# A Minibinder Against a Mycolicibacterium DUF1492 Domain-Containing Protein

The target is a DUF1492 domain-containing protein from Mycolicibacterium.

Target sequence: MNAITSRRNSIGRLDTSNDRRSKLAAARTVEKARAGIDIITSAPPARGSTVIAAREQYLQVLRLRVKYPDDSLTQLAERMGVTKNAYWSLLRRALLHANKIRLKDGR

Starting binder sequence: SALERLKRRAERIIRILERGDIGDDEYDEVAEVFSNLIQRIKSASGEDRKELERMKDRMIELDPEFLDYEPDPSQ

Predicted complex (target, then binder):
């Protein structure tokens, strides 16, 4: 008994599709981070020591994303010495900050 | 219960994402909620697990960049 009919006819499309979607999402984030670095570095720094410290942290997180485009969020967080949740939150806040600068500049 | 609180937090976060009205200070909670959904799904069963998975999938649908959050555990 044991004719192996387990032709895994699963194309694995579901798992492959999620992996591909994840890589595409990461690639889009890398491009947003690249643009965000340009926006933040081209704008005059806002005044205030708290704002200056946040700006540097935002640039650090964006530059890591761009420098290691194939890294997972876990690997990026490890490079920065923070948790995965903290890295993700900082990354999204840095991108929001860049977008606020873009909209405020109008030009 | 902790589970019911997580479900309520997730529902609120999903509504915020659907409106696109997420504030700067809410990103920490978004990350925490998504992380807690992933973690709790590992130990949940039955209808609770299905509901948590639906919430996780909804968050991914709203922002596919959540897939970069690395849902597959080497953990």
């Amino acid at each position: 008994m044991n004719a192996i009919t387990s032709r895994r006819n699963s194309i694995g499309r579901l798992d492959t599709s999620n992996d591909r979607r994840s890589k595409l999402a990461a690639a889009r984030t890398v491009e947003k981070a690249r643009a965000g670095i340009d926006i933040i570095t081209s704008a005059p720094p806002a005044r205030g020591s708290t704002v200056i410290a946040a700006r540097e942290q935002y640039l650090q997180v964006l530059r890591l994303r761009v420098k290691y485009p194939d890294d997972s969020l876990t690997q990026l967080a490890e490079r920065m010495g923070v948790t995965k949740n903290a890295y993700w939150s900082l990354l999204r806040r840095a991108l929001l900050h860049a977008n606020k600068i873009r909209l405020k500049d109008g030009r | 219960s902790a589970l019911e609180r997580l479900k309520r937090r997730a529902e609120r976060i999903i509504r915020i994402l659907e409106r696109g009205d997420i504030g700067d200070d809410e990103y920490d909670e978004v990350a925490e909620v998504f992380s807690n959904l992933i973690q709790r799904i590992k130990s949940a069963s039955g209808e609770d697990r299905k509901e948590l998975e639906r919430m996780k999938d909804r968050m991914i649908e709203l922002d596919p960049e959540f897939l970069d959050y690395e849902p597959d555990p080497s953990q």

Every structure, contact and outcome described here is computed; none has been measured.

## 1. F66L, D68E and Y69M

What happens when three neighbors on the binder's helix 4 change together? F66 packs on the target's W88. D68 forms a salt bridge with the target's R65 and packs on L73. Y69 packs on L73, K84 and W88, hydrogen-bonds to N85, and makes a backbone hydrogen bond to K84.

The mutant comes out far ahead in the prediction, and all three substitutions enter the baseline. L66 still packs on W88. E68 keeps the salt bridge to R65, hydrogen-bonds to T29 and packs on A25, A26 and L73. M69 loses the hydrogen bond to N85 but packs on it, and keeps its other contacts. Glutamate is longer than aspartate, which probably explains its wider reach, though the gain belongs to the trio and can't be divided.

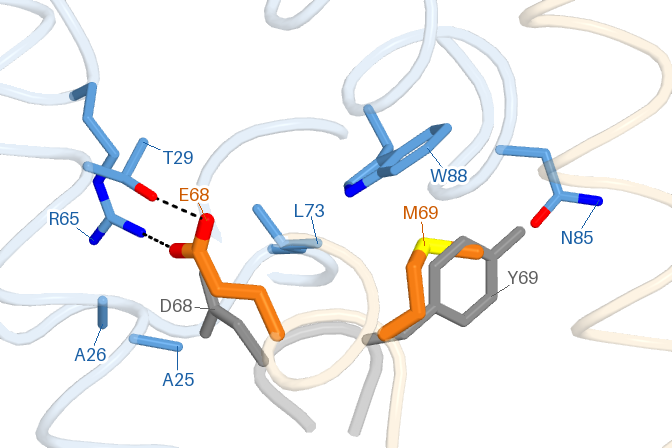
Close-up of D68E and Y69M, with the old side chains in gray, the new ones in orange, and target residues A25, A26, T29, R65, L73, N85 and W88 in blue. Throughout, dashed lines are the polar contacts of just the one model drawn; a bond that most other predictions lack is treated as absent in the text.

## 2. E65S and P71R

Can the binder trade one charge for another in a different place? E65, on helix 4, forms a salt bridge with the target's K32, hydrogen-bonds to T29, packs on R92 and makes a backbone hydrogen bond to W88. P71, in the loop that follows, has no steady contact with the target. The substitutions are E65S and P71R.

In the prediction this mutant comes out ahead, so S65 and R71 join the baseline. S65 gives up the contacts with T29 and K32 but hydrogen-bonds to W88. R71 forms salt bridges with the target's D15 and D19 and packs on N18 and S22. Opposite charges likely favor the arginine, but the two substitutions are never separated, so neither earns the credit alone.

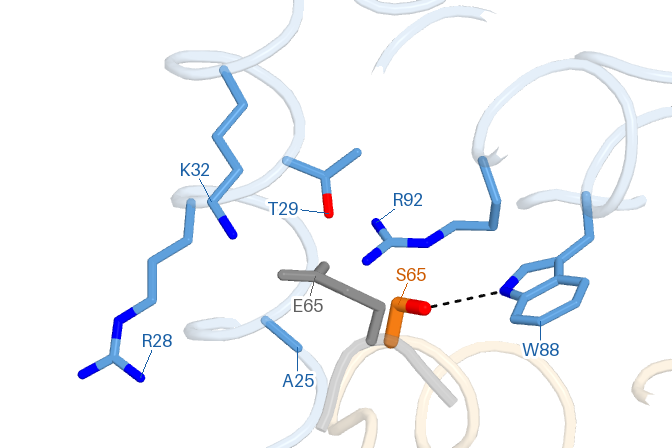
Close-up of E65S, with target residues A25, R28, T29, K32, W88 and R92.

## 3. L67A

How much side chain does position 67 need? L67, on helix 4, packs on the target's R21 and S22. L67A removes most of that bulk and changes nothing else.

It comes out ahead, and A67 is carried forward. The alanine still packs on R21, and its backbone now hydrogen-bonds to S22. Nearby, the binder's D57 gains a salt bridge with R21. The smaller side chain may allow a closer fit here, and because the substitution stands alone, the predicted gain is its own.

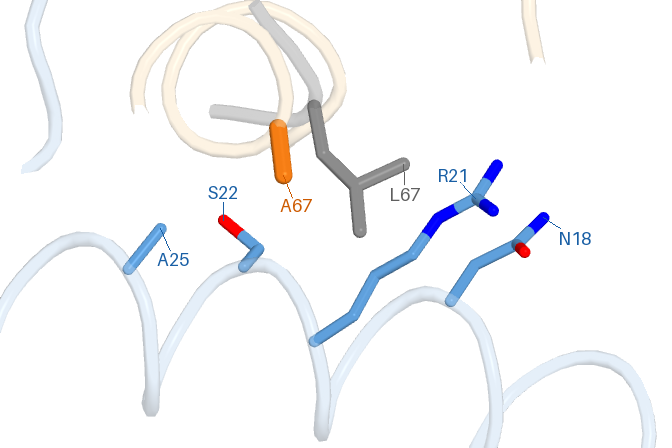
Close-up of L67A, with target residues N18, R21, S22 and A25.

## 4. N36G and S74N

Do residues that touch nothing matter? N36 lies on helix 2 and S74 in the loop near the end of the chain, and neither has a steady contact with the target. The mutant carries N36G and S74N.

It falls far behind the baseline in the prediction, and neither change is kept. Both new residues also lack steady contacts, and the only recorded loss is the packing of the binder's P73 on the target's T74. That is thin evidence for so large a drop. The contacts don't explain it.

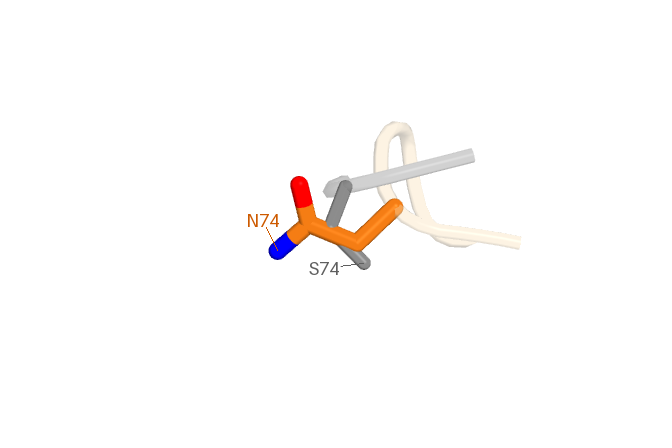
Close-up of S74N, with no target residue close enough to be drawn.

## 5. S65E, L66F and Q75K

What if glutamate returns at 65 and phenylalanine at 66, with a lysine added near the end of the chain? S65 hydrogen-bonds to the target's W88 and R92 and packs on R92, L66 packs on W88, and Q75 has only slight contact with D19. The substitutions are S65E, L66F and Q75K.

The prediction puts this mutant far behind, and the baseline stands. E65 does form salt bridges with K32 and R92, and F66 still packs on W88, while K75 finds no steady partner. What disappears is the pair of hydrogen bonds from S65 to W88, one from its backbone and one from its side chain. That loss may contribute, but three changes share the result.

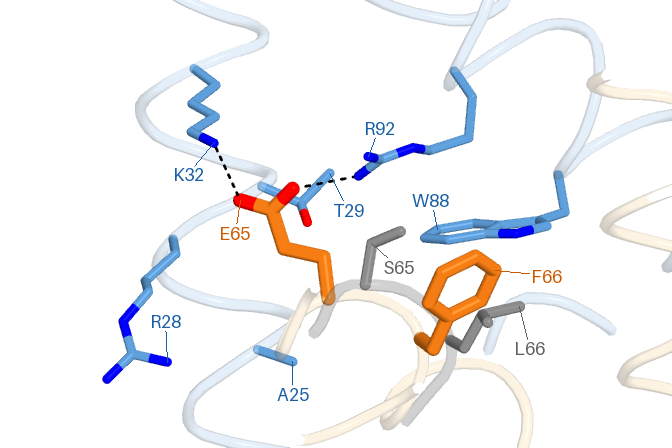
Close-up of S65E and L66F, with target residues A25, R28, T29, K32, W88 and R92.

## 6. E68W

Could a large aromatic side chain do more than a charged one at position 68? E68 forms a salt bridge with the target's R65, hydrogen-bonds to T29, and packs on A25, A26, T29 and L73. E68W is the only change.

The answer is a large drop: the mutant comes out far behind, and E68 stays. W68 packs on A26, R65, L73, L76 and L91, so it isn't short of contacts. But tryptophan carries no negative charge, and the salt bridge to R65 is gone along with the hydrogen bond to T29. Losing that charge pairing is the likeliest reason.

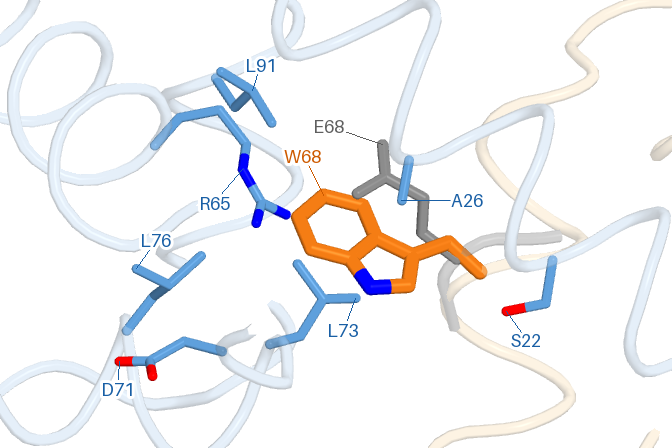
Close-up of E68W, with target residues S22, A26, R65, D71, L73, L76 and L91.

## 7. D24A and S74N

Does the binder need a charge at position 24? D24, on helix 2, packs on the target's R93, while S74 has no steady contact. The substitutions are D24A and S74N.

This mutant finishes level with the baseline in the prediction, and the baseline is left unchanged. A24 still packs on R93, N74 has only slight contact with T74, and the binder's D28 picks up a salt bridge with R93. That nearby acid may make up for the lost charge. The result also reflects on the fourth mutant: S74N is tolerated here, so N36G becomes the stronger suspect there.

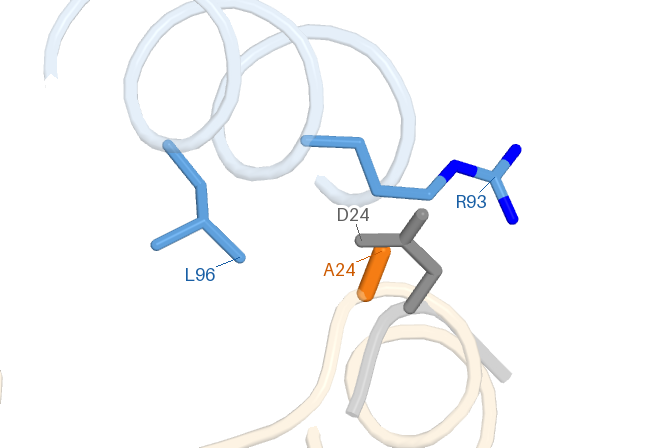
Close-up of D24A, with target residues R93 and L96.

## 8. D24N, A31L and E32D

What does a little more bulk do in the middle of helix 2? A31 packs on the target's N85 and W88, D24 packs on R93, and E32 has slight contact with N85. The mutant combines D24N, A31L and E32D.

It lands far behind in the prediction, and none of the three is adopted. N24 still packs on R93. L31 holds on to W88 but exchanges N85 for S89, D32 touches nothing steadily, and the neighboring V30 no longer packs on W88. Leucine is larger than alanine and may crowd this spot, though the three substitutions can't be told apart.

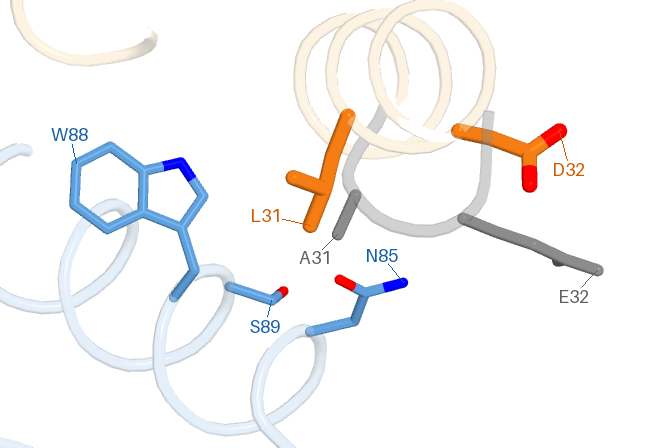
Close-up of A31L and E32D, with target residues N85, W88 and S89.

## 9. D21N

Does a charge matter when it sits away from the target? D21 is in the loop before helix 2 and has no steady target contact. D21N removes the charge and keeps nearly the same size.

The two designs are level in the prediction, and D21 remains. N21 has no steady contact either, which fits a position outside the interface.

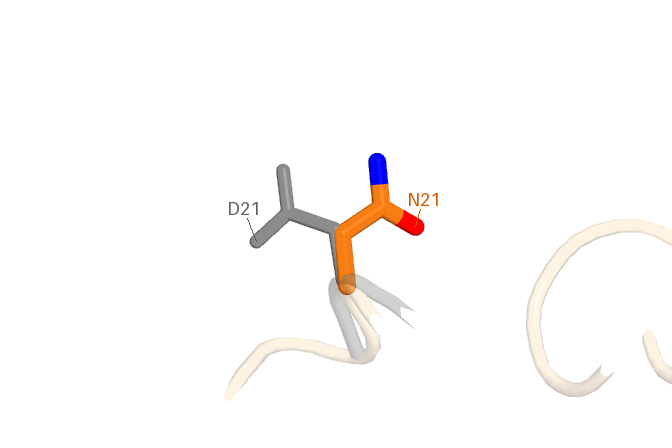
Close-up of D21N, with no target residue close enough to be drawn.

## 10. A31Q, P64L and S65V

What if polarity rises at 31 and falls at 65? A31 packs on N85 and W88 of the target. P64, at the start of helix 4, has slight contact with A25, and S65 hydrogen-bonds to W88 and R92. The substitutions are A31Q, P64L and S65V.

The mutant comes out far behind, and the baseline holds. The model can't place this binder with confidence, so there are no new contacts to interpret. Valine's side chain can't hydrogen-bond as serine's does, which may be part of the trouble, but A31Q and P64L are equally open to suspicion.

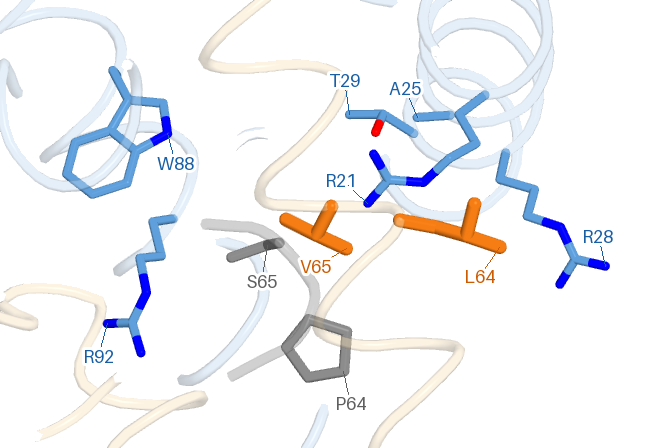
Close-up of S65V and P64L, with target residues R21, A25, R28, T29, W88 and R92.

## 11. K56P, I60Y and D63S

Can the edge of the interface around helix 3 be rebuilt? K56 sits close to the target's R21, two positive charges near each other. I60 has slight contact with R21, and D63, in the loop before helix 4, forms a salt bridge with R92. The mutant carries K56P, I60Y and D63S.

Far behind is where the prediction places it, and all three are dropped. P56 removes the like charge, and Y60 packs on R21. Yet S63 has only slight contact with W88, and two salt bridges vanish: D63 with R92, and D57 with R21. The lost charge pairs are a reasonable explanation for the group, not for any one member.

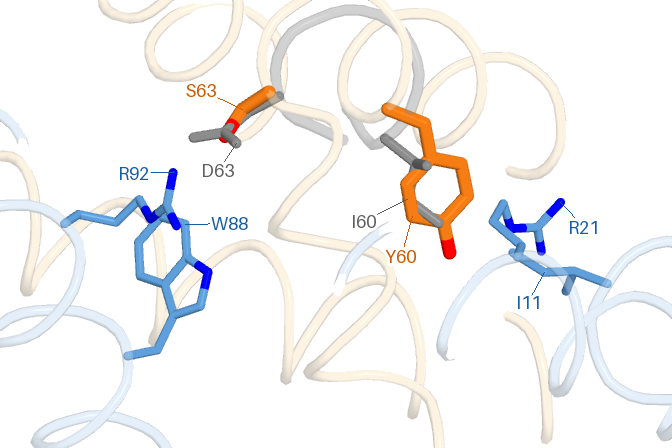
Close-up of I60Y and D63S, with target residues I11, R21, W88 and R92.

## 12. Y27F, L66A and E70T

How much can be trimmed from three contact residues at once? Y27, on helix 2, packs on the target's W88, S89, R92 and R93. On helix 4, L66 packs on W88 and E70 forms a salt bridge with R21. The substitutions are Y27F, L66A and E70T.

Trimmed this way, the binder comes out far behind in the prediction, and the baseline keeps all three original residues. F27 packs on R92, R93 and L96 but leaves W88 and S89. A66 has little contact with W88, and T70 replaces the salt bridge with a backbone hydrogen bond to R21. Reduced packing on W88 probably matters, since alanine is much smaller than leucine, but the shares can't be assigned.

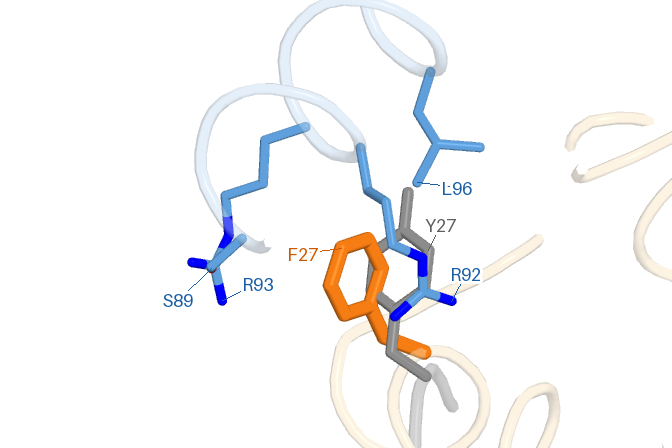
Close-up of Y27F, with the old binder laid onto the new pose and target residues S89, R92, R93 and L96.

## 13. A31H, R71Y and Q75Y

Would aromatic rings serve the end of the chain better? R71 hydrogen-bonds to the backbone of the target's D70 and D71 and packs on S72. Q75 has slight contact with D19, and A31 packs on N85 and W88. The mutant has A31H, R71Y and Q75Y.

It comes out far behind, and nothing is carried over. Once more the computed binder has no reliable position on the target, so the new side chains can't be read. Tyrosine lacks arginine's positive charge, a plausible handicap beside acidic residues, while A31H may be just as much to blame.

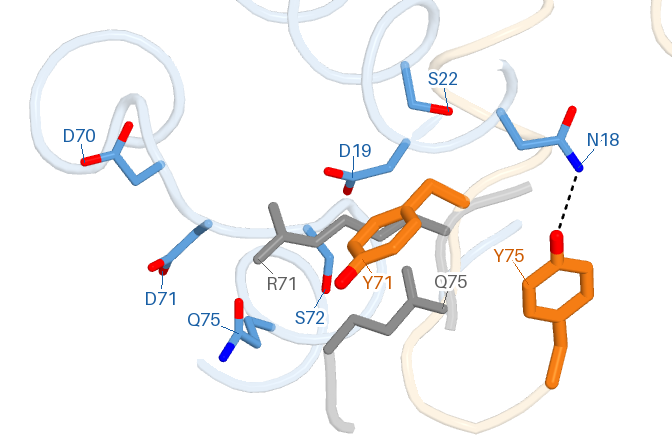
Close-up of R71Y and Q75Y, with target residues N18, D19, S22, D70, D71, S72 and Q75.

## 14. I22S and A67L

What happens if leucine returns at 67 while position 22 turns polar? I22, in the loop before helix 2, has slight contact with the target's L96. A67 packs on R21, and its backbone hydrogen-bonds to S22. The substitutions are I22S and A67L.

The mutant drops far behind in the prediction, and I22 and A67 stay. The whole binder shifts on the target. L67 packs on R21 and A25, S22 of the binder makes a backbone hydrogen bond to K100, and Y27 loses its packing on W88 and S89. Leucine's extra bulk may help push the binder out of place, but I22S could share the blame.

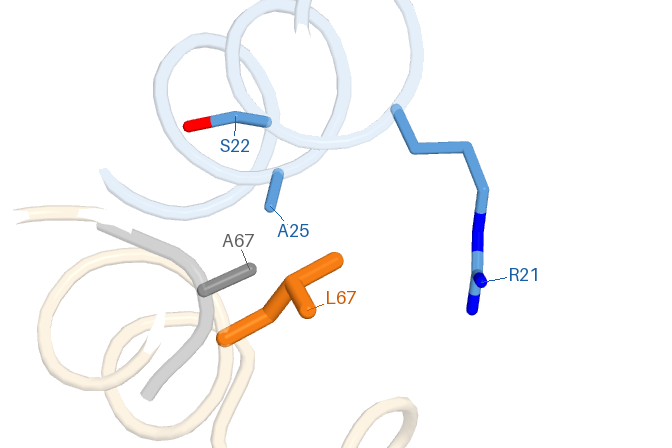
Close-up of A67L, with target residues R21, S22 and A25.

## 15. D25R, S43T and S74N

How freely can positions away from the target vary? D25 and S43 are on helix 2 and S74 is in the final loop, and none has a steady target contact. The mutant carries D25R, S43T and S74N.

It ends up level with the baseline, which doesn't change. R25 and T43 still touch nothing steadily, and N74 has slight contact with K84. Even reversing a charge at 25 costs little in the prediction, probably because no target residue is there to respond.

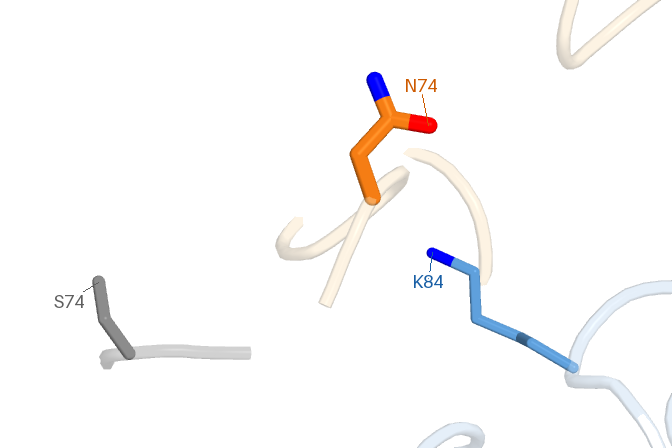
Close-up of S74N, with the old binder laid onto the new pose and target residue K84.

## 16. I22V

Is the exact shape of the side chain at 22 important? I22 has slight contact with the target's L96, and I22V shortens it a little.

There is no real difference in the prediction, and I22 is retained. V22 keeps the same slight contact with L96. Both side chains are greasy and similar in size, which likely accounts for the tie.

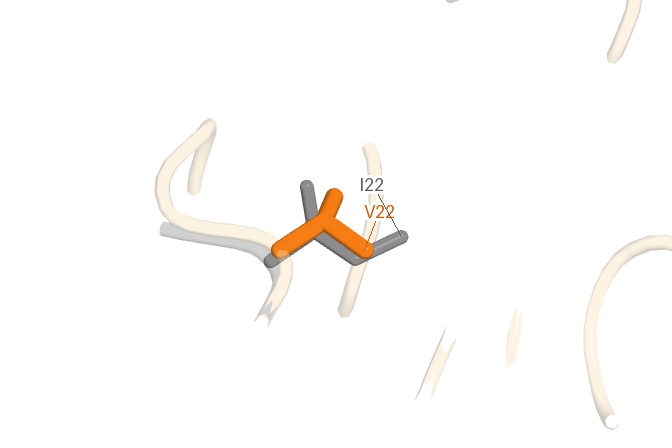
Close-up of I22V, with no target residue close enough to be drawn.

## 17. E18A and D24A

Can two acids be removed together? E18, on helix 1, has no steady target contact, and D24 packs on the target's R93. The substitutions are E18A and D24A.

Neither ahead nor behind, this mutant matches the baseline, and both acids stay. A18 touches nothing steadily and A24 still packs on R93, while D28 again gains a salt bridge with R93. As in the seventh mutant, a nearby acid may cover for the one removed.

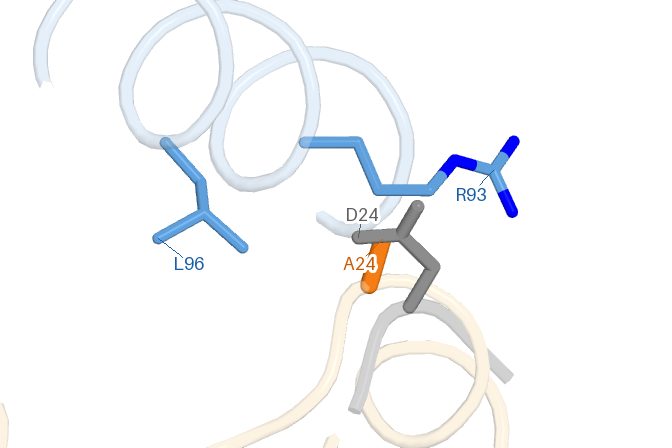
Close-up of D24A, with target residues R93 and L96.

## 18. D28I and A31F

What if the middle of helix 2 becomes greasier? D28 hydrogen-bonds to the target's S89, and A31 packs on N85 and W88. The mutant combines D28I and A31F.

It comes out far behind, and the baseline keeps D28 and A31. The model finds no dependable placement for this binder, so no new contacts can be described. Isoleucine can't replace aspartate's hydrogen bond, and phenylalanine is far larger than alanine. Either change could be responsible.

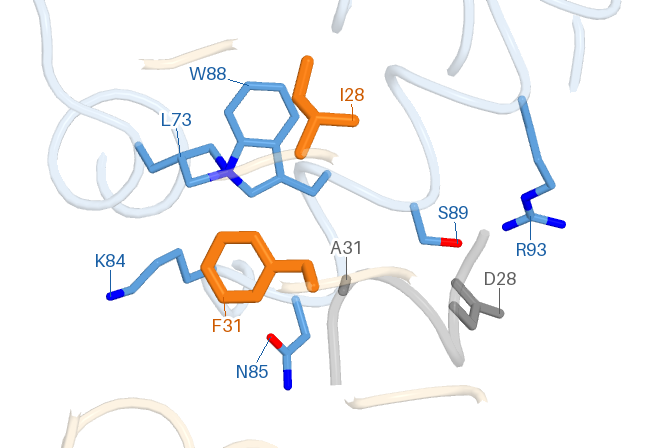
Close-up of A31F and D28I, with target residues L73, K84, N85, W88, S89 and R93.

## What this target wants from a binder

The best design overall is the baseline left by the third mutant. It carries E65S, F66L, L67A, D68E, Y69M and P71R, and comes out far ahead of the starting design in the prediction.

Final binder sequence: SALERLKRRAERIIRILERGDIGDDEYDEVAEVFSNLIQRIKSASGEDRKELERMKDRMIELDPSLAEMERDPSQ

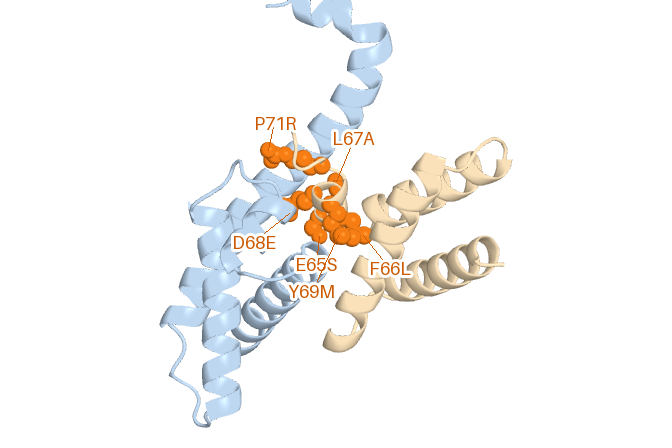
The whole final complex, with the target in pale blue, the binder in pale orange, and the side chains that differ from the start as orange spheres.

The predictions favor a binder that surrounds the target's W88 and answers its arginines with acids. The clearest lessons come from substitutions made alone. Position 67 favors a small alanine over leucine, and position 68 favors glutamate, which pairs with R65, over tryptophan.

Other preferences are less certain because the changes came in groups. On helix 2, Y27 packs around W88 and D28 hydrogen-bonds to S89, and mutants that alter them fall far behind. A31 looks best kept small: leucine, glutamine, histidine and phenylalanine all appear in mutants that do badly, though never alone. On helix 4, serine at 65 and leucine at 66 belong to the best design, and the alternatives tried since fare worse in company. M69 arrives with a winning group and isn't tested again. Acids at 63 and 70 pair with R92 and R21, and arginine at 71 suits the acidic stretch around D70 and D71.

Away from these contacts, the predictions allow more freedom. Alanine at 18 or 24, asparagine at 21 or 74, valine at 22, arginine at 25 and threonine at 43 all appear in mutants that stay level. Freedom has limits, though: N36G is the likelier culprit in a mutant that falls far behind without touching the target. The predictions therefore favor keeping the acids that face arginines, keeping bulk away from 31 and 67, and making changes where the target is out of reach.